Scientist: The starting design is a nanobody against a bacterial thioredoxin.

The target sequence is: MIKHTTNLNEFNELIKEGTVLVDFFASWCGPCKMIGPVLEEIDANKETTASIVKVDVDQAREIAMQYRIQVIPTLILFKNGSAVKKESGFMNKSRLLDFIEK

The starting binder is: EVQLVESGGGLVQAGGSLRLSCAASGRTSRIDEMGWFRQAPGKERTFVARIKWNSDSTYYADSVKGRFTISRDNAKNTVYLQMNSLKPEDTAIYYCAALEDLGGLSYRVYWGQGTQVTVSS

How does it sit?

Colleague: Every structure and binding effect here is computed, not measured. With each chain numbered sequentially, the binder's F37, R50, A97 and L99 gather around target W28. In CDR3, Y107 and V109 form backbone hydrogen bonds with target I72 and Q70, while L102 rests on target V71 and L105 on target P31 and F90. The framework also meets target T6, D58 and R61.

Scientist: Is the first trial, E to F at position 33, A to F at 97 and V to I at 109, an improvement?

Colleague: No, it's predicted to be a large step backward, with no reliable pose. Binder A97 lies against target W28, so phenylalanine may crowd that spot, though the substitutions can't be judged separately.

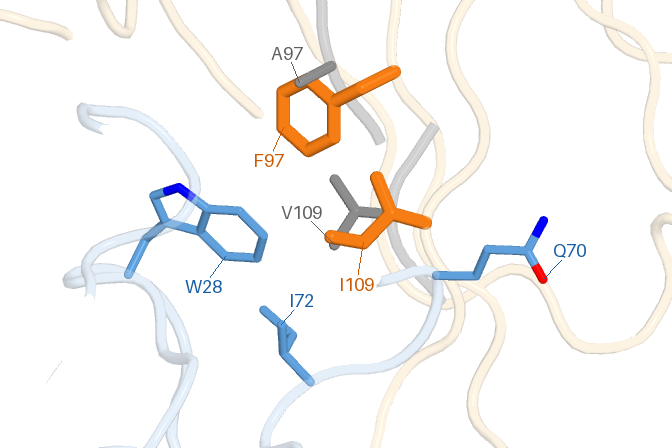
Binder V to I at 109 and A to F at 97, with old side chains gray, new ones orange, and target W28, Q70 and I72 blue. In every panel, a dashed line is a polar contact in that particular model; only those that persist from model to model count as bonds in the text.

Scientist: Is R to Y at position 50, with S to E at 106, likely to hurt the interaction?

Colleague: Yes, it's expected to hurt badly, and the binder's placement becomes uncertain. Binder S106 grazes target V71, I72, P73 and G89, a largely nonpolar patch that may not accept glutamate. Replacing R50 could also matter.

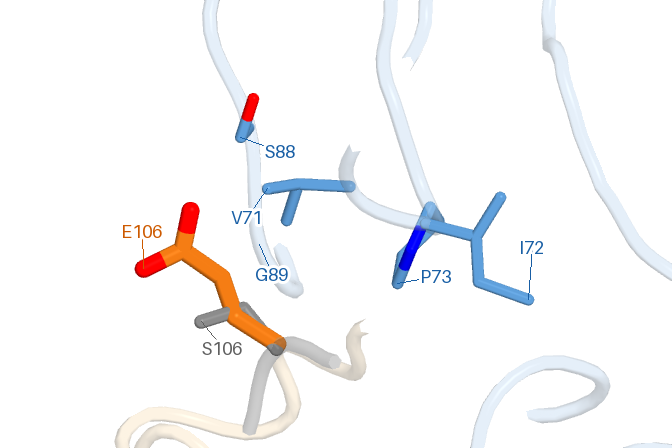
Binder S to E at 106, with target V71, I72, P73, S88 and G89.

Scientist: Tell me whether E to L at position 33, with Y to F at 107, affects binding.

Colleague: It doesn't appear to in the predictions, so the starting design stays. L33 settles against target W28. F107 keeps tyrosine's contacts and adds target C32, suggesting that the hydroxyl is dispensable.

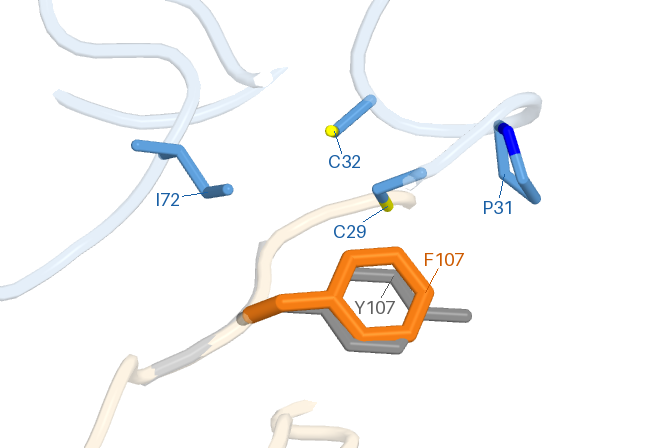
Binder Y to F at 107, with target C29, P31, C32 and I72.

Scientist: Does L to F at position 99 enhance binding?

Colleague: No, it sharply reduces predicted binding. Leucine sits against target W28, whereas phenylalanine yields no dependable pose. Both are hydrophobic, so the larger, rigid ring probably fits poorly.

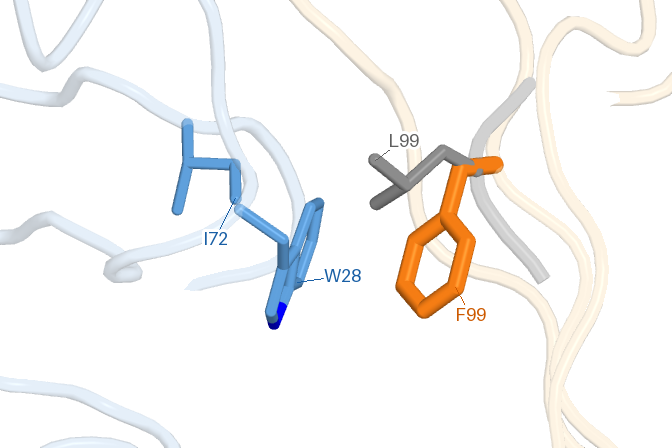
Binder L to F at 99, with target W28 and I72.

Scientist: Could R to L at position 50, L to Q at 105 and Y to L at 107 cost the binder some grip?

Colleague: Yes, the modelled grip loosens, and the arrangement is unresolved. The original residues cover target W28, C29, P31 and F90. Polar glutamine may suit that surface less well, but three contact residues change at once.

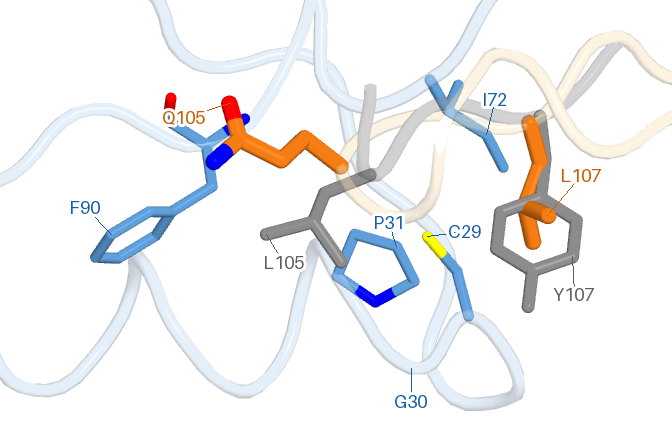
Binder Y to L at 107 and L to Q at 105, with target C29, P31, I72 and F90.

Scientist: Is L to P at position 99 an improvement over the current lead?

Colleague: No, it's a major predicted setback, without a trustworthy pose. Proline may both remove leucine's reach toward target W28 and distort the CDR3 backbone.

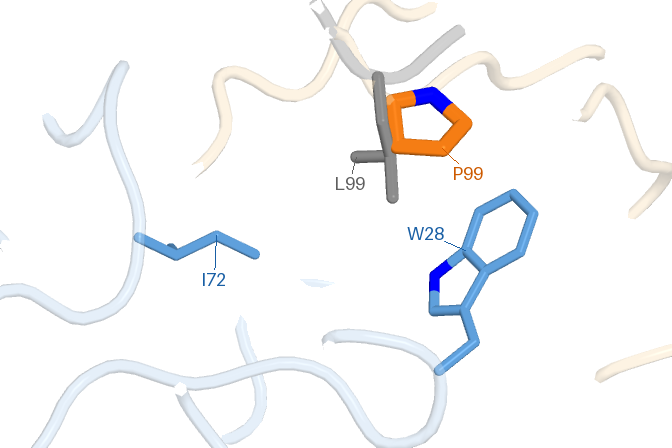
Binder L to P at 99, with target W28 and I72.

Scientist: Would A to V at position 97, R to M at 108 and V to S at 109 hurt?

Colleague: Yes, severely, by prediction, and no clear pose emerges. V97 might crowd target W28, and serine might give up V109's nonpolar contact with target I72, but neither effect is isolated.

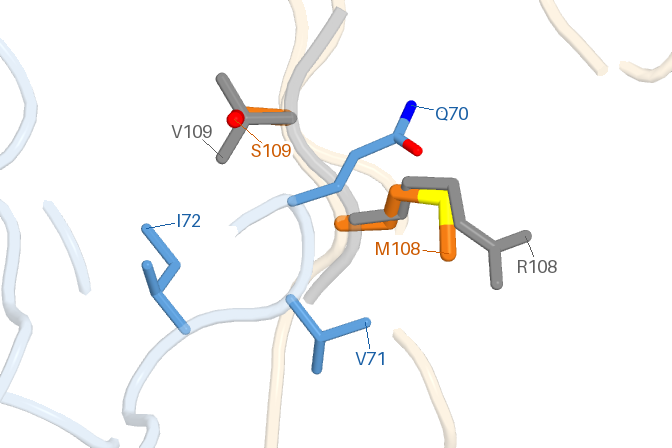
Binder V to S at 109 and R to M at 108, with target Q70, V71 and I72.

Scientist: Tell me whether N to R at position 54, with G to N at 103, affects binding.

Colleague: It seems to: predicted binding improves, and both enter the current lead. Neither position touches the target steadily, before or after. Binder R108 gains a hydrogen bond to target Q70, so the effect may be indirect, but the contacts don't reveal how.

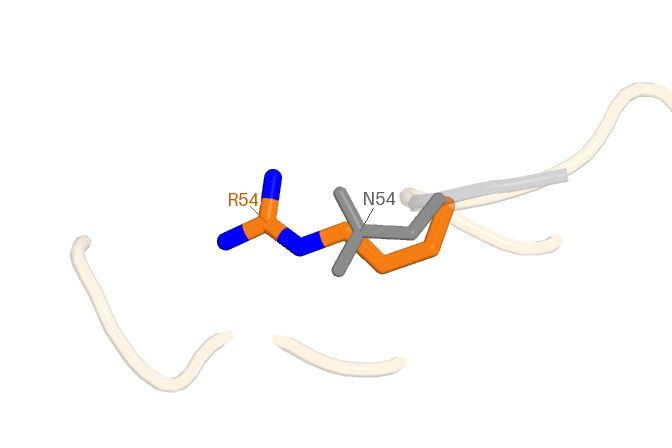
Binder N to R at 54, with no target residue close enough to draw.

Scientist: Does R to Y at position 50, with V to A at 109, enhance binding?

Colleague: No, computed binding falls steeply, and the binder can't be placed reliably. Tyrosine removes a positive charge near target K33, but may disturb the contact with target W28. Alanine also offers target I72 less surface than valine does.

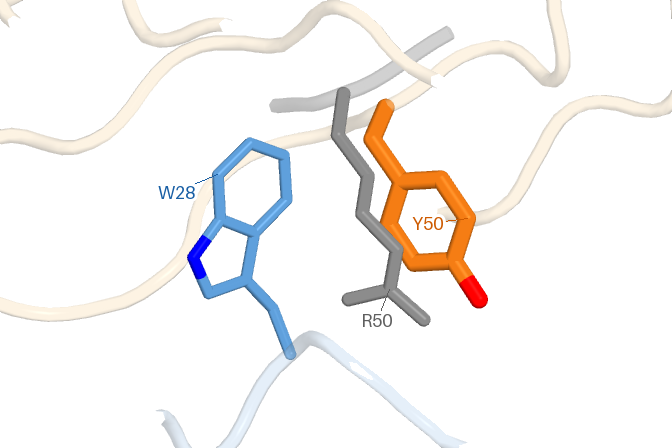
Binder R to Y at 50, with target W28.

Scientist: Could D to P at position 56, S to A at 106 and Y to I at 107 loosen the grip?

Colleague: No, the predicted grip tightens, and all three carry forward. I107 keeps the backbone bond to target I72 and the contact with target P31, adding target W28 and C29. A106 brushes the same patch as serine, and position 56 still has no steady contact.

Elsewhere, binder Q39 gains a hydrogen bond to target R61, E44 meets target Q59, and R108 meets target V71. Binder E33 and R50 leave target W28, and F37 leaves target D58. Compact isoleucine may let the binder reseat, though the credit belongs to the set.

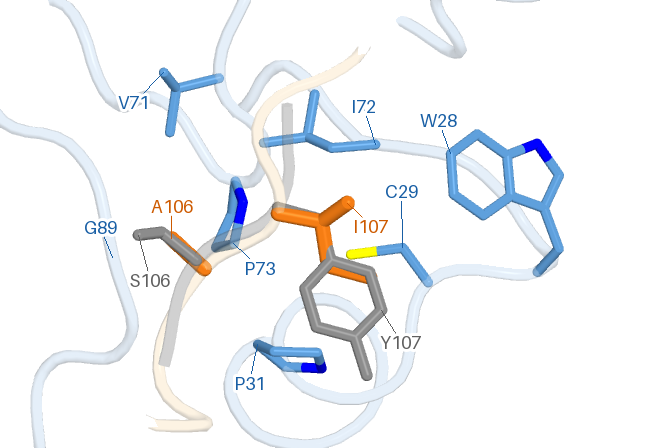
Binder Y to I at 107 and S to A at 106, with target W28, C29, P31, I72 and neighbors.

Scientist: Is L to D at position 99, with G to A at 104, an improvement?

Colleague: No, it's predicted to be far worse. D99 still meets target W28, but probably pays for partly burying a charge. A104, like glycine, only skims target P31. Binder I107 loses target W28, and Q39 loses its bond to target R61.

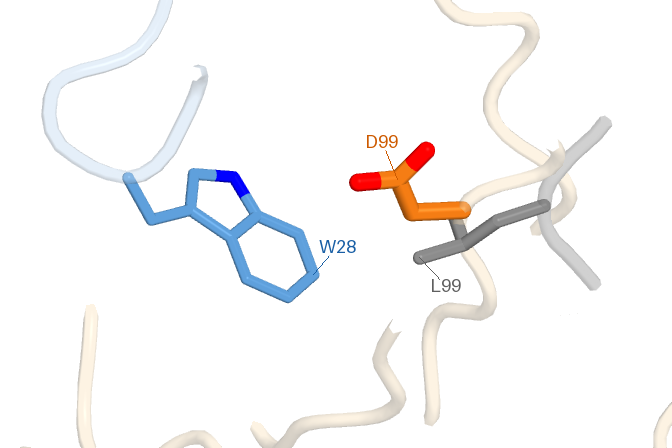
Binder L to D at 99, with target W28.

Scientist: Is L to M at position 99, with L to G at 102, likely to hurt?

Colleague: Yes, the expected damage is large. Methionine still reaches target W28, but glycine gives up leucine's contact with target V71. That loss is a plausible cause, though methionine may contribute.

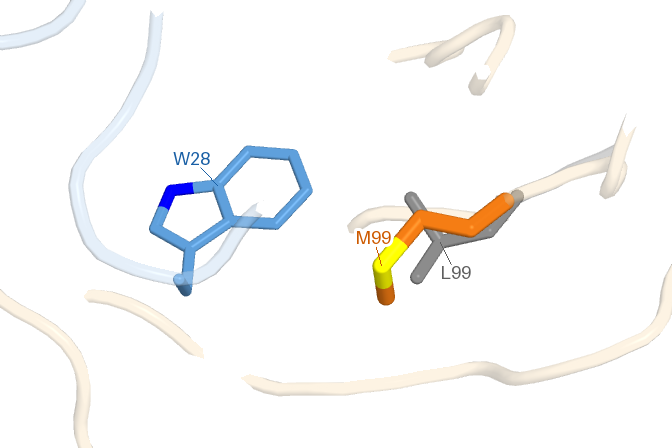
Binder L to M at 99, with target W28.

Scientist: Tell me whether G to D at position 104, with Y to I at 110, affects binding.

Colleague: It seems to: modelled binding weakens greatly. Position 104 still grazes target P31, while 110 loses its faint touch on target Q70. Contacts shift elsewhere, with target W28 trading binder I107 for E33, R50 and A97, so the loop may be seated differently.

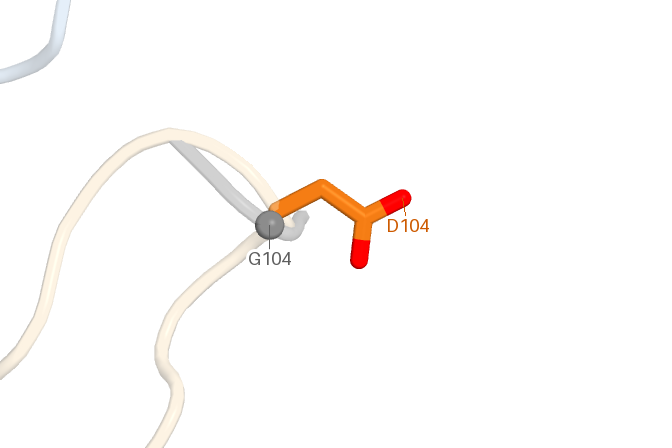
Binder G to D at 104, with no target residue close enough to draw.

Scientist: Does A to V at position 106 enhance binding?

Colleague: No, it greatly reduces predicted binding and leaves no convincing pose. Alanine lightly touches target P31, V71, I72, P73 and G89. Those light contacts probably mark a tight recess with no room for a branched side chain.

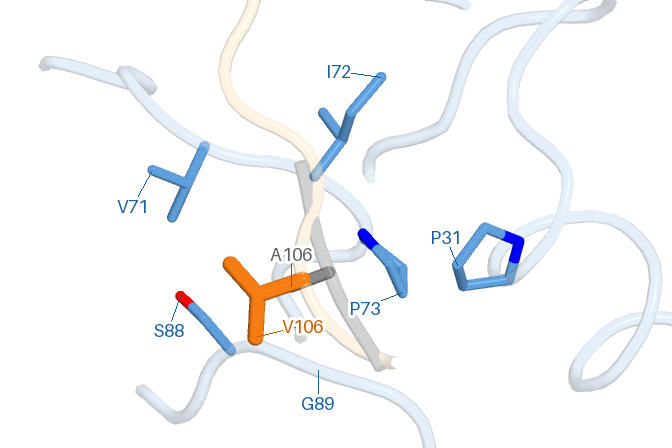
Binder A to V at 106, with target P31, V71, I72, P73, S88 and G89.

Scientist: Could L to F at position 105 cost some grip?

Colleague: No, the computed grip stays about as before, and the current lead keeps leucine. Both residues lie against target F90 and bond to its backbone, so the ring seems tolerated without adding anything.

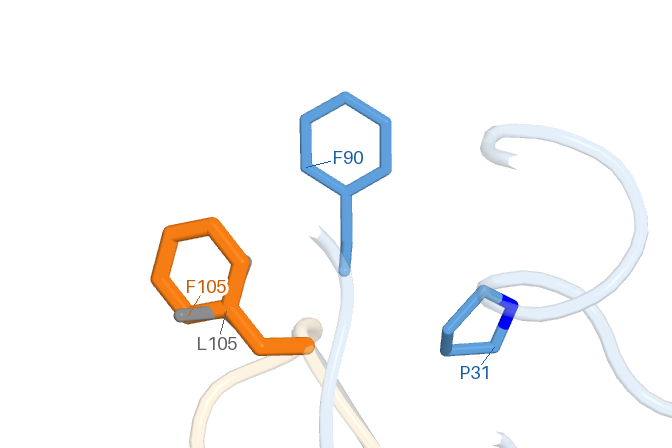
Binder L to F at 105, with target P31 and F90.

Scientist: Is the trial with L to T at position 102, G to D at 104 and L to R at 105 an improvement?

Colleague: No, it's a big step backward in the predictions. T102 loses target V71, and D104 still only skims target P31. R105 hydrogen-bonds to the backbone of target F90 but loses the packing there, and brings positive charge near target R95. Lost nonpolar contact and repulsion may both count.

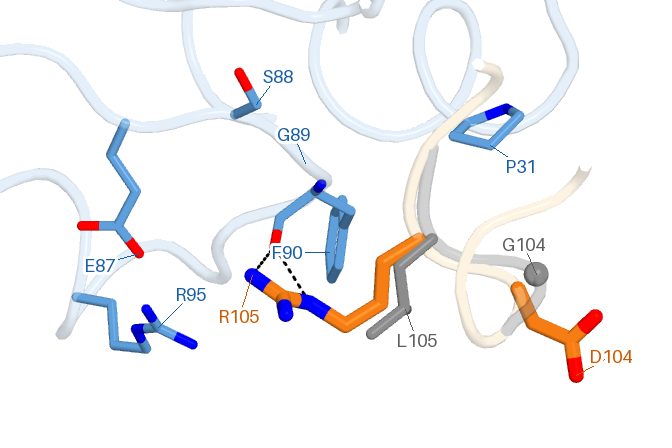
Binder L to R at 105 and G to D at 104, with target P31, F90, R95 and neighbors.

Scientist: Is I to T at position 107 likely to hurt?

Colleague: Yes, it's predicted to hurt a great deal. The backbone bond to target I72 survives, but this residue's packing against target W28, C29 and P31 disappears. Threonine branches as isoleucine does but is shorter and polar, suggesting that this site needs nonpolar bulk.

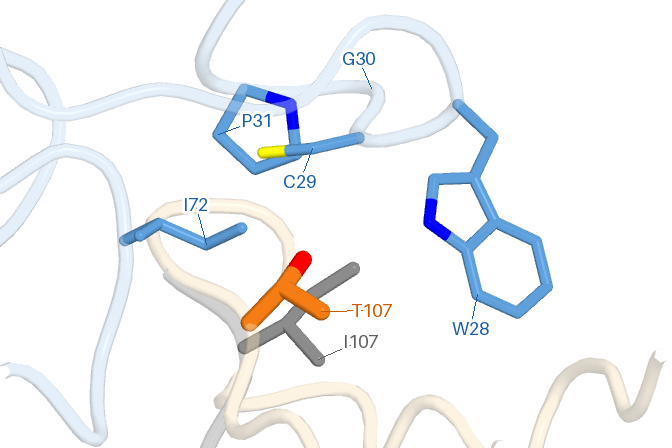
Binder I to T at 107, with target W28, C29, G30, P31 and I72.

Scientist: Tell me whether L to T at position 102, G to H at 104 and R to I at 108 affect binding.

Colleague: They seem to: predicted binding weakens sharply. I108 keeps arginine's contacts with target Q70 and V71, and H104 brushes target M34 as well as P31. T102 again loses target V71, and binder I107 loses target C29. Either loss could contribute.

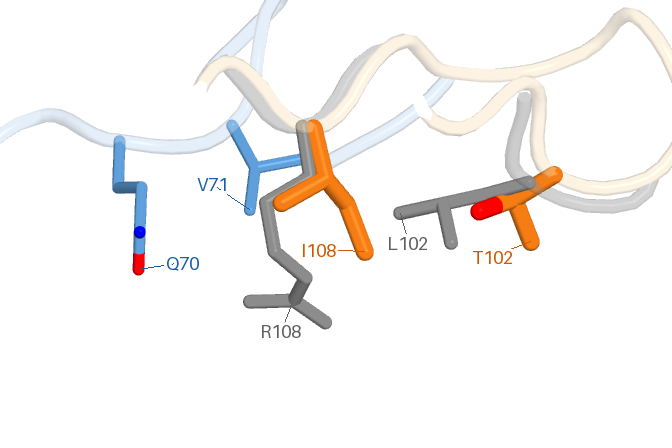
Binder R to I at 108 and L to T at 102, with target Q70 and V71.

Scientist: Does L to I at position 99 enhance binding?

Colleague: Yes, it enhances predicted binding, and the substitution is kept. Both isomers rest against target W28, but binder I107 now also packs against target I72. Branching nearer the backbone may help the loop settle.

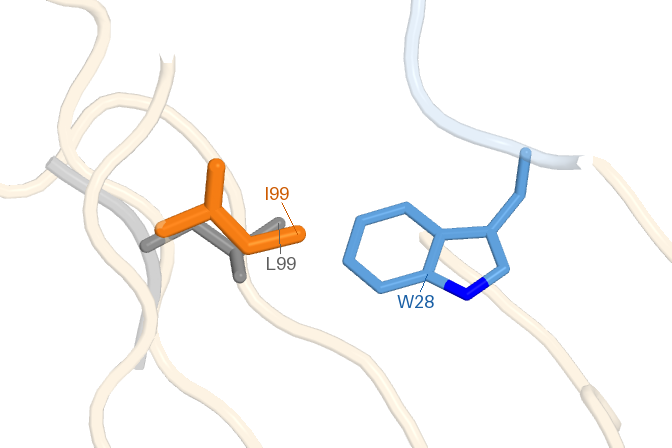
Binder L to I at 99, with target W28.

Scientist: Which design is best overall?

Colleague: That one, which is predicted to bind far better than the start. It carries N to R at 54, D to P at 56, L to I at 99, G to N at 103, S to A at 106 and Y to I at 107.

Its sequence is: EVQLVESGGGLVQAGGSLRLSCAASGRTSRIDEMGWFRQAPGKERTFVARIKWRSPSTYYADSVKGRFTISRDNAKNTVYLQMNSLKPEDTAIYYCAAIEDLNGLAIRVYWGQGTQVTVSS

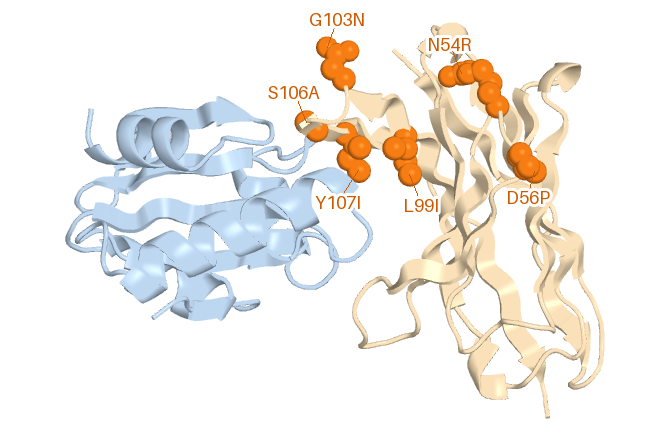
The final complex, with the target pale blue, the binder pale orange and the substituted side chains as orange spheres.

Scientist: What does this target want from a binder?

Colleague: The predictions favor closely fitted nonpolar side chains around target W28, supplied by binder F37, I99, I107 and V109. Backbone hydrogen bonds link binder 105, 107 and 109 to target F90, I72 and Q70, while binder L102 and R108 cover target V71. The framework adds polar support, with Q39 bonding to target R61 and R45 forming a salt bridge with target D58.

They favor isoleucine at 99, a substantial hydrophobic residue such as isoleucine at 107, something as small as alanine at 106, and leucine or phenylalanine at 105. Keeping binder A97, L102, G104 and V109 looks prudent, though those only change alongside other substitutions. They argue against phenylalanine or proline at 99, extra bulk at 106 and threonine at 107, and, less certainly, against charges at 99 or 105.